Mutations at a nanobody interface with an MmcQ/YjbR family protein

The target is an MmcQ/YjbR family DNA-binding protein from Pseudomonadota. The site spans a helix and loop near its N-terminus and a helix and tail near its C-terminus.

Target sequence: MTPAQARQLALGLPGAVEKPHHDLTSFRLPGVKGRIFATMTPDGAELRAFIKDDDARDAWIAREPGAVQPLYWGGKRCGVKVLLAHAKPAWVQPLLAQAWRDNGGPRADVATLG

Starting nanobody: QVQLQESGGGLVQPGGSLRLSCAASGFTVSNSAMSWVRQAPGEGREWVSFIGAIIGFEYYADSVKGRFTIARDNVKNTLYLLMDSLKSDDTAVYYCAKRDIGENGPVKDYWGQGTQVTVSS

Structure prediction before any mutation:
Amino acid sequence: MTPAQARQLALGLPGAVEKPHHDLTSFRLPGVKGRIFATMTPDGAELRAFIKDDDARDAWIAREPGAVQPLYWGGKRCGVKVLLAHAKPAWVQPLLAQAWRDNGGPRADVATLG
Amino acid sequence: QVQLQESGGGLVQPGGSLRLSCAASGFTVSNSAMSWVRQAPGEGREWVSFIGAIIGFEYYADSVKGRFTIARDNVKNTLYLLMDSLKSDDTAVYYCAKRDIGENGPVKDYWGQGTQVTVSS
């Protein structure tokens, strides 16, 4: 799948906003306390999703071993890396939705009502 | 131009059912990321359910999972929320929302006017 498709999937989640994060693109929830649920590398090769549950991370890796790898922060697993060249929208969408849920998506204060 | 019009709210007893409708114009519901959002008195907005644009992925808040169903009718260009086993905690104004994700452009959200659901014993 393409980086543009990955962006469409990430921003399709309720409340998701796109902001720079160092040299990465970040997908996060709105507001000062809005958490990042995913990032994408500048070359568009990797989508990185922050998934809390160890079993869920292992299940994604086992399901798509050619496309999904562990993501580490400070020596601890914090999510998964998705190699977009080997990825398909059909399973990337639920993967991103899980990251969104794990990072407060359902309770985020989203766009003001008009 | 994009317009969303909710209907189907009302007063219902606990354990009852309702079907909310969101009639859409200016876009095709089958191709759009769409949501139901509710707001109870004195509370913030809560995402109830959404349906994805690309593969129709469905999400439900834990508080409604197993009781509510999101659905699209492509012929009527309408989004539904089927609500079963209603509880007093489901009392809220329910809004339909659509998210536009422009190719390389900004994200834009559209909202309907809301429909009141009241669950009282």
């Amino acid at each position: 799948m393409t980086p543009a498709q990955a962006r469409q999937l990430a921003l399709g989640l309720p409340g998701a906003v796109e902001k720079p994060h160092h040299d990465l693109t970040s997908f996060r929830l709105p507001g000062v306390k809005g958490r990042i649920f995913a990032t994408m590398t500048p070359d568009g090769a990797e989508l990185r999703a922050f998934i809390k549950d160890d079993d869920a991370r292992d299940a994604w890796i086992a399901r798509e071993p050619g496309a999904v790898q562990p993501l580490y922060w400070g020596g601890k697993r914090c999510g998964v890396k998705v190699l977009l060249a080997h990825a398909k929208p059909a399973w990337v969408q639920p993967l991103l939705a899980q990251a969104w849920r794990d990072n407060g998506g359902p309770r985020a204060d989203v766009a003001t009502l008009g | 131009q994009v317009q969303l019009q909710e209907s189907g709210g009302g007063l219902v007893q606990p354990g009852g059912s309702l079907r909310l409708s969101c009639a859409a114009s200016g876009f095709t519901v089958s191709n759009s990321a769409m949501s139901w959002v509710r707001q109870a008195p004195g509370e913030g907005r809560e995402w109830v359910s959404f349906i994805g644009a690309i593969i129709g992925f469905e999400y439900y808040a834990d508080s409604v999972k197993g009781r509510f169903t999101i659905a699209r009718d492509n012929v009527k260009n309408t989004l539904y929320l089927l609500m079963d086993s209603l509880k007093s905690d489901d009392t809220a104004v329910y809004y339909c929302a659509k998210r536009d994700i422009g190719e390389n452009g900004p994200v834009k959200d559209y909202w309907g006017q809301g429909t009141q659901v009241t669950v009282s014993s």

All structures and binding effects described here are computed, not measured. Numbering is sequential along each chain, and residues belong to the nanobody unless marked as the target's. Initially, CDR2 lies along the target helix bearing Gln93, while CDR3 meets target Arg7 to Ala16. Each round mutates the parent, the best design so far.

Round 1 puts isoleucine in place of Phe50, tryptophan in place of Ile54 and serine in place of Phe57. Phe50 touches target Leu13, Pro14 and Trp100, Ile54 target Leu9, and Phe57 target Gln93, Pro94 and Ala97. Against the target, these mutations make for a far worse predicted binder. No reliable pose emerges, possibly because two aromatic packing surfaces are gone.

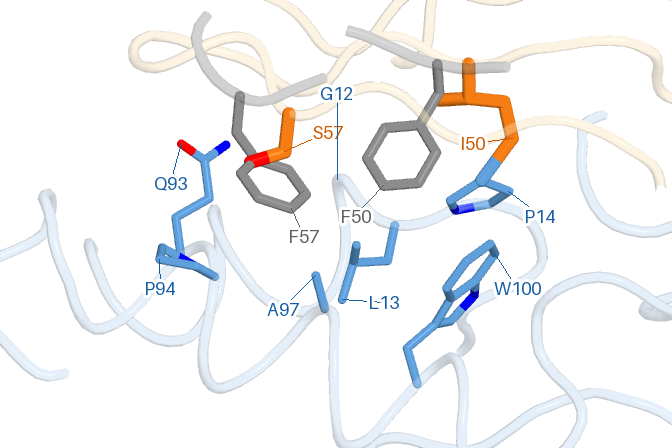
Isoleucine in place of Phe50 and serine in place of Phe57, with old side chains gray, new ones orange, and target residues including Pro14 and Gln93 blue. Only one of the repeated predictions is pictured each time, with dashes for its possible hydrogen bonds; the description keeps to bonds found in a majority of the models.

Round 2 tries proline in place of Gly52, valine in place of Ile101 and proline in place of Val107. Gly52 grazes target Gln93, Ile101 touches target Gln8 and Leu11, and Val107 shares that leucine. The model estimates that the set boosts binding, and it becomes the parent. Pro52 rests against target Gln93, while Val101 and Pro107 keep the earlier contacts. The prolines may help by stiffening their loops.

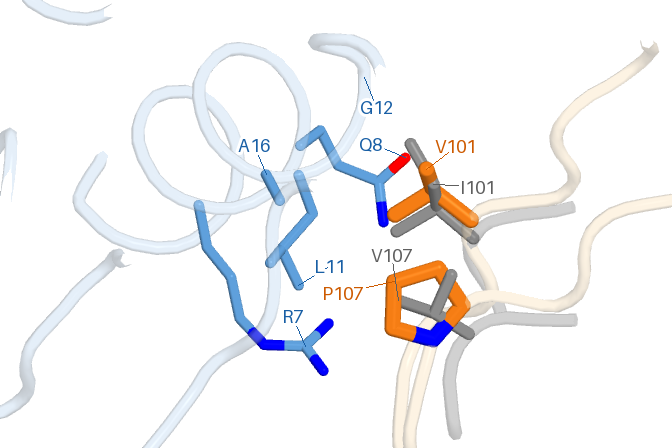
Valine in place of Ile101 and proline in place of Val107, near target Gln8 and Leu11.

Round 3 introduces isoleucine in place of Tyr59, tryptophan in place of Val101 and alanine in place of Tyr110. Tyr59 meets target Trp100, Arg101 and Pro106, Val101 meets target Gln8 and Leu11, and Tyr110 has no lasting contact. With these mutations, the nanobody is predicted to grip the target far worse. It cannot be placed with confidence, so the cause is unclear.

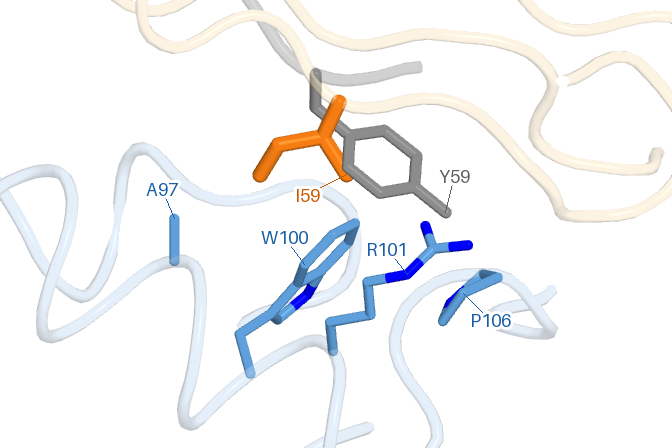
Isoleucine in place of Tyr59, near target Trp100, Arg101 and Pro106.

Round 4 puts histidine in place of Ala33, tyrosine in place of Phe57 and arginine in place of Gly105. Ala33 grazes target Gly12, Phe57 contacts target Gln93 and Pro94, and the Gly105 backbone hydrogen-bonds to target Arg7. The combination makes for a far better predicted binder, the new parent. His33 lies against target Gly12, and Tyr57 hydrogen-bonds to the backbone of target Ala90. Arg105 keeps the backbone bond. The added ring and hydroxyl plausibly help, though neither is tested alone.

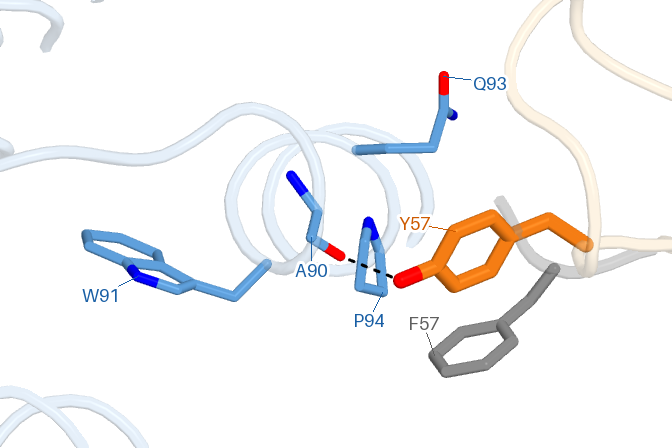
Tyrosine in place of Phe57, near target Ala90, Gln93 and Pro94.

Round 5 tests serine in place of His33, glutamine in place of Tyr59 and phenylalanine in place of Val101. His33 touches target Gly12, Tyr59 target Ala97, and Val101 target Gln8 and Leu11. The model estimates that binding diminishes sharply. Gln59 adds a hydrogen bond to target Arg101, but position 101 loses its backbone bond to target Gln8, perhaps because the bulky ring shifts CDR3.

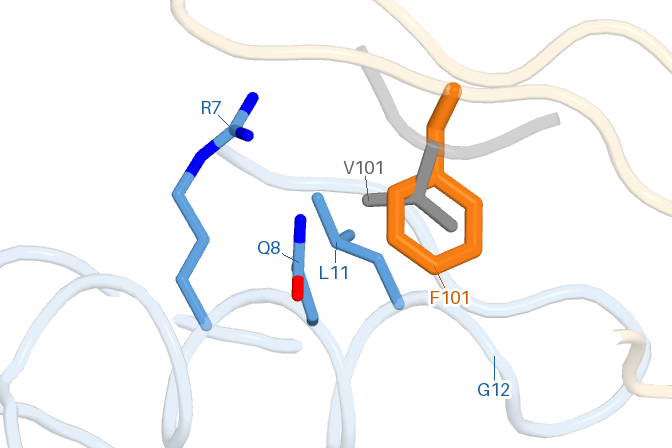
Phenylalanine in place of Val101, near target Gln8, Leu11 and Gly12.

Round 6 brings glutamate in place of Asp100, isoleucine in place of Gly102 and tyrosine in place of Lys108. Only Gly102 has a stable contact, a backbone hydrogen bond to target Arg7. With these mutations, the nanobody is expected to grip better, and it becomes the parent. Ile102 keeps that bond, Tyr108 reaches target Gly114, and His33 gains a hydrogen bond to target Gln8. Glu100 makes no lasting contact. The broader interface may explain the gain.

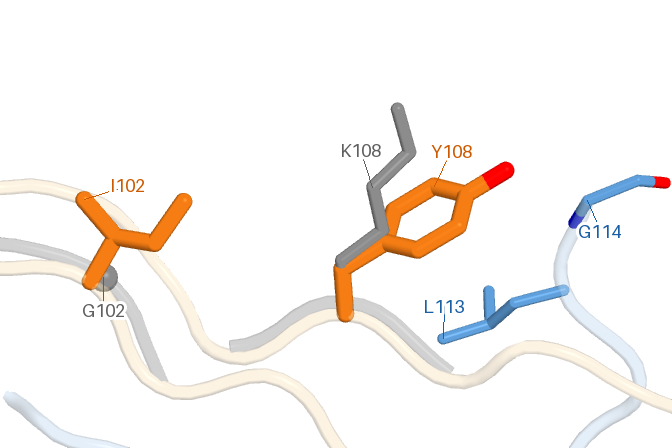
Isoleucine in place of Gly102 and tyrosine in place of Lys108, with target Leu113 and Gly114.

Round 7 puts threonine in place of His33, glutamine in place of Ile102 and aspartate in place of Glu103. His33 contacts target Gln8 and Gly12, while Ile102 bonds to target Arg7 and Glu103 brushes it. The set makes for a far worse predicted binder. Thr33 loses the hydrogen bond and scarcely reaches target Gly12, suggesting that it is too short here.

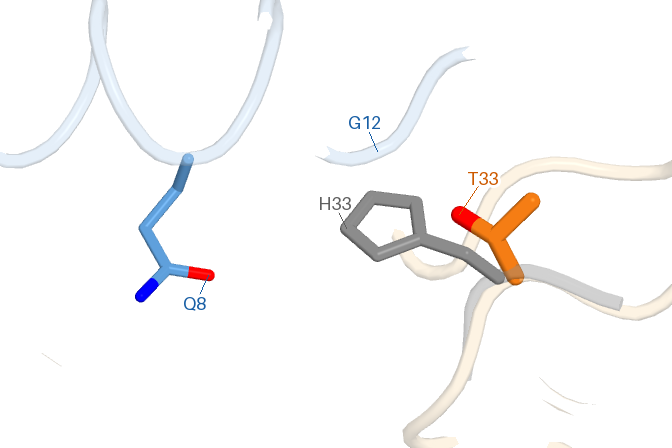
Threonine in place of His33, near target Gln8 and Gly12.

Round 8 tries glutamine in place of both His33 and Pro52, and tyrosine in place of Arg105. His33 contacts target Gln8 and Gly12, Pro52 target Gln93, and Arg105 target Arg7. The model estimates greatly diminished binding. Gln33 hydrogen-bonds to the target's Gly12 backbone instead of its Gln8, and the other two keep their partners. Losing the histidine ring, proline's rigidity or arginine's charge could each matter.

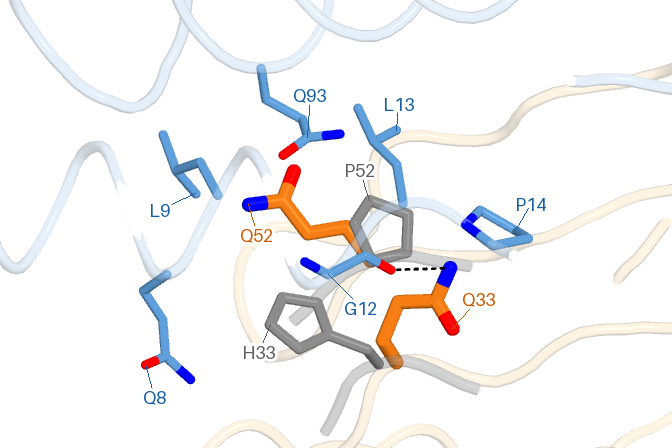
Glutamine in place of His33 and Pro52, near target Gln8, Gly12 and Gln93.

Round 9 introduces glycine in place of both Arg105 and Pro107, and valine in place of Tyr108. The originals contact target Arg7, Leu11 and Gly114, respectively. With these mutations, the predicted grip is far worse. Positions 107 and 108 lose their contacts, and the glycines probably loosen CDR3.

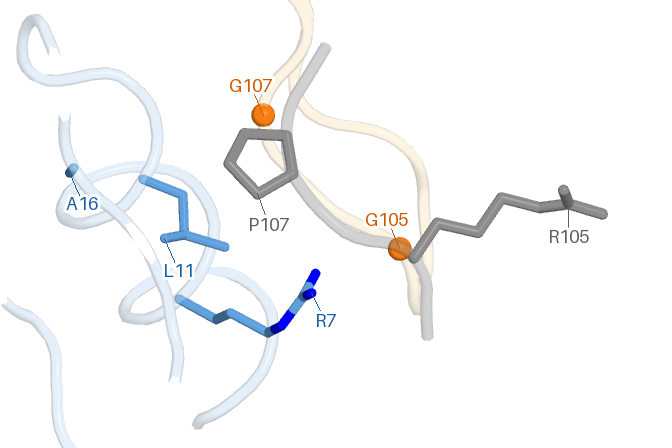
Glycine in place of Arg105 and Pro107, near target Arg7 and Leu11.

Round 10 tests glutamine in place of His33, histidine in place of Tyr59 and tryptophan in place of Arg105. His33 meets target Gln8 and Gly12, Tyr59 target Ala97, and Arg105 target Arg7. Together they make for a far worse binder in the model. His59 and Trp105 retain their contacts, but Gln33 again misses target Gln8, and Tyr57 loses its bond to target Ala90. Either loss may contribute.

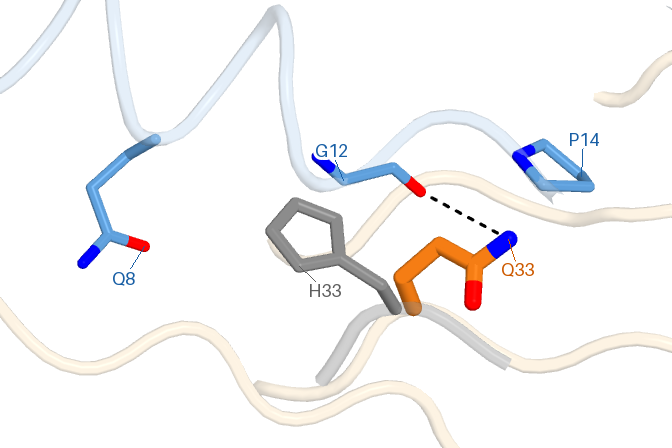
Glutamine in place of His33, near target Gln8, Gly12 and Pro14.

Round 11 puts methionine in place of Phe50, serine in place of Ile54 and tyrosine in place of Glu103. Phe50 covers target Gly12 to Pro14, Ile54 touches target Pro89 and Gln93, and Glu103 brushes target Arg7. The model estimates a steep drop in binding. Met50 misses target Gly12, Ser54 has no stable partner and Tyr103 stays peripheral, so reduced nonpolar packing is a likely cause.

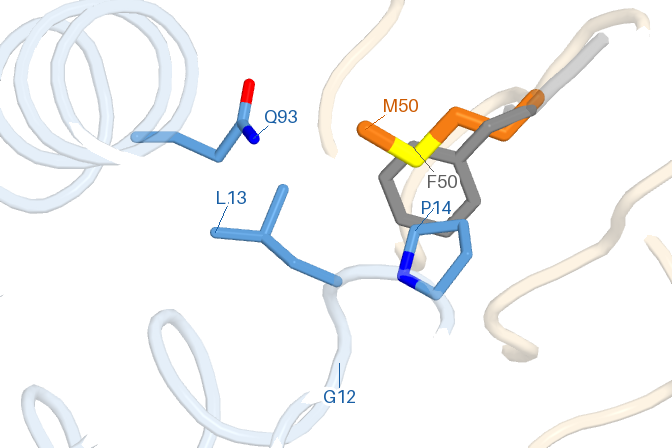
Methionine in place of Phe50, near target Gly12, Leu13 and Pro14.

Round 12 brings methionine in place of Ser35, histidine in place of Val101 and tryptophan in place of Asp109. Ser35 grazes target Pro14, Val101 contacts target Gln8 and Leu11, and Asp109 skims target Leu113 and Gly114. The nanobody is predicted to grip far worse. Each new residue makes contacts, but His101 leaves target Leu11 and Arg99 loses its packing on the target loop, which suggests crowding.

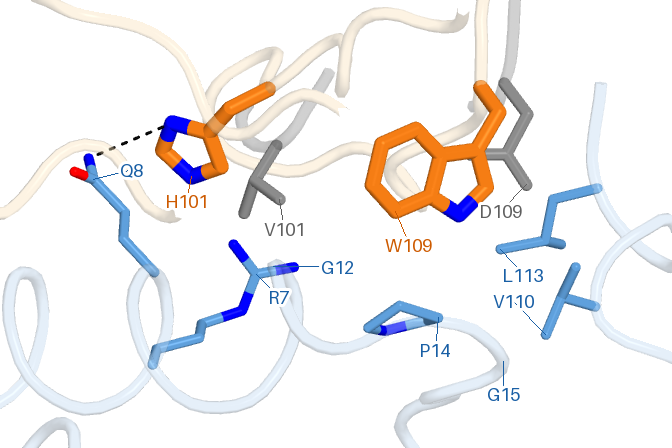
Histidine in place of Val101 and tryptophan in place of Asp109, with target Arg7, Gln8 and Leu113.

Round 13 tries proline in place of His33, isoleucine in place of Val101 and glutamate in place of Arg105. His33 and the Val101 backbone hydrogen-bond to target Gln8, and the Arg105 backbone to target Arg7. These mutations make for a far worse predicted binder. Packing persists and Glu105 keeps its bond, but the bonds to target Gln8 disappear, a possible cause.

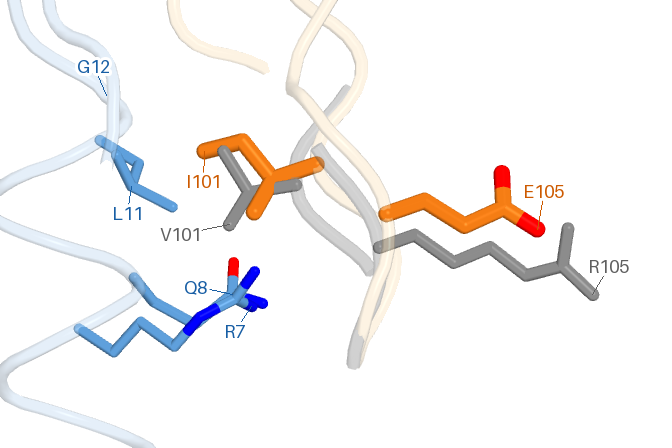
Isoleucine in place of Val101 and glutamate in place of Arg105, near target Arg7, Gln8 and Leu11.

Round 14 introduces asparagine in place of Phe50, lysine in place of Arg99 and leucine in place of Ile102. Phe50 covers target Gly12 to Pro14, Arg99 hydrogen-bonds to the backbone of target Leu11, Leu13 and Ala16, and Ile102 bonds to target Arg7. The model estimates much weaker binding. These bonds survive, but Asn50 touches only target Pro14, and Lys99 lacks arginine's packing on target Gly12 and Gly15. Flat side chains seem to suit this loop.

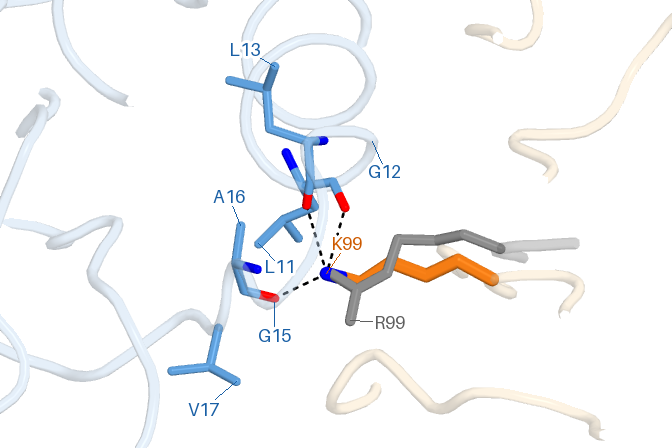
Lysine in place of Arg99, near target Leu11, Leu13 and Ala16.

Round 15 tests phenylalanine in place of Ser35, isoleucine in place of Arg99 and histidine in place of Tyr108. The originals meet the target's Pro14, loop backbone and Gly114, respectively. With these mutations, the expected grip is far worse, and no dependable pose emerges. Isoleucine's side chain cannot donate hydrogen bonds, which may leave the target loop unanchored.

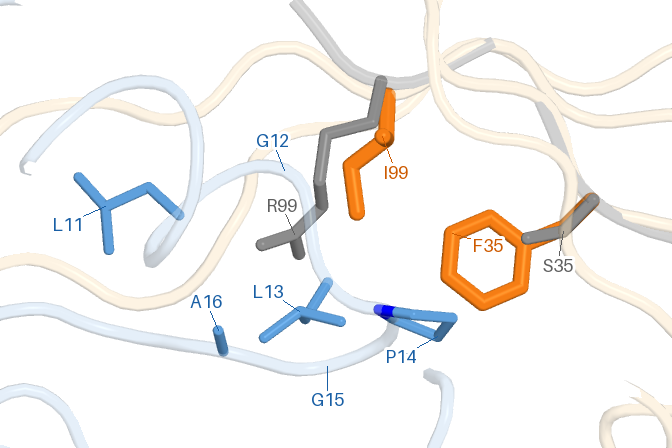
Isoleucine in place of Arg99 and phenylalanine in place of Ser35, overlaid on the parent's pose beside target Leu11 to Ala16.

Round 16 puts isoleucine in place of Ser35, glutamate in place of Pro52 and serine in place of Pro107. Ser35 grazes target Pro14, Pro52 touches target Gln93, and Pro107 target Leu11. The set makes for a far worse predicted binder. Ile35 settles against target Pro14, but Ser107 leaves target Leu11 and Tyr57 loses its bond to target Ala90. Removing both prolines may relax the loops.

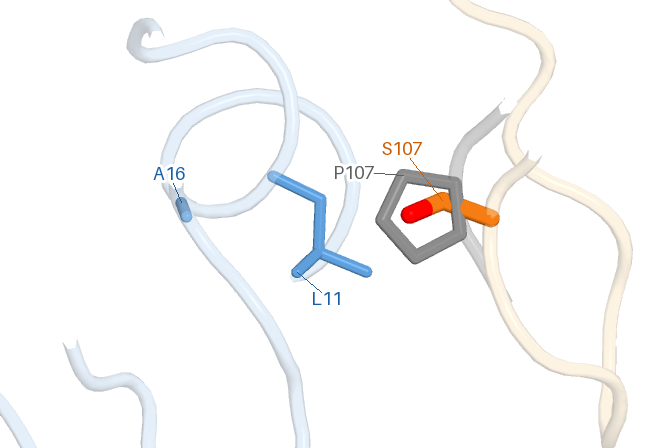
Serine in place of Pro107, near target Leu11 and Ala16.

The best design comes from round 6 and also carries the mutations of rounds 2 and 4. Its interface is modelled with confidence, and it is predicted to bind far better than the start.

Final nanobody: QVQLQESGGGLVQPGGSLRLSCAASGFTVSNSHMSWVRQAPGEGREWVSFIPAIIGYEYYADSVKGRFTIARDNVKNTLYLLMDSLKSDDTAVYYCAKREVIENRPPYDYWGQGTQVTVSS

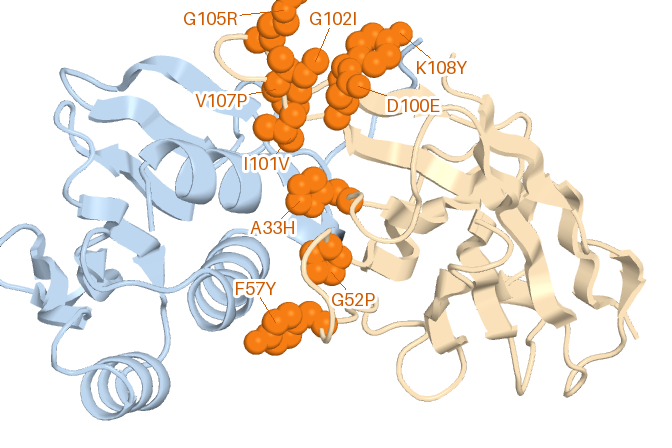
The final complex, with the target pale blue, the nanobody pale orange and side chains that differ from the start as orange spheres.

Because mutations come in groups, preferences at single positions are inferences. At the target's N-terminal helix and loop, the predictions favor Arg99 for bonding to the backbone, aromatic Phe50 over target Gly12 to Pro14, and His33 between target Gln8 and Gly12. Compact, nonpolar Val101 and Pro107 suit target Leu11. Ile102 and Arg105 hold target Arg7 through their backbones, so contacts do not explain those side-chain preferences.

Around target Gln93, the predictions favor rigid Pro52, nonpolar Ile54 and hydrogen-bonding Tyr57, with Tyr59 on target Ala97. Aromatic Trp47, Tyr108 and Trp111 cover the target's C-terminal stretch, and Asp62 forms a salt bridge with target Arg101. The predictions disfavor sets that put aromatic rings at nanobody position 101, add bulk at 35, remove the introduced prolines, or replace His33, Phe50, Tyr59, Arg99 or Arg105, even when new contacts appear.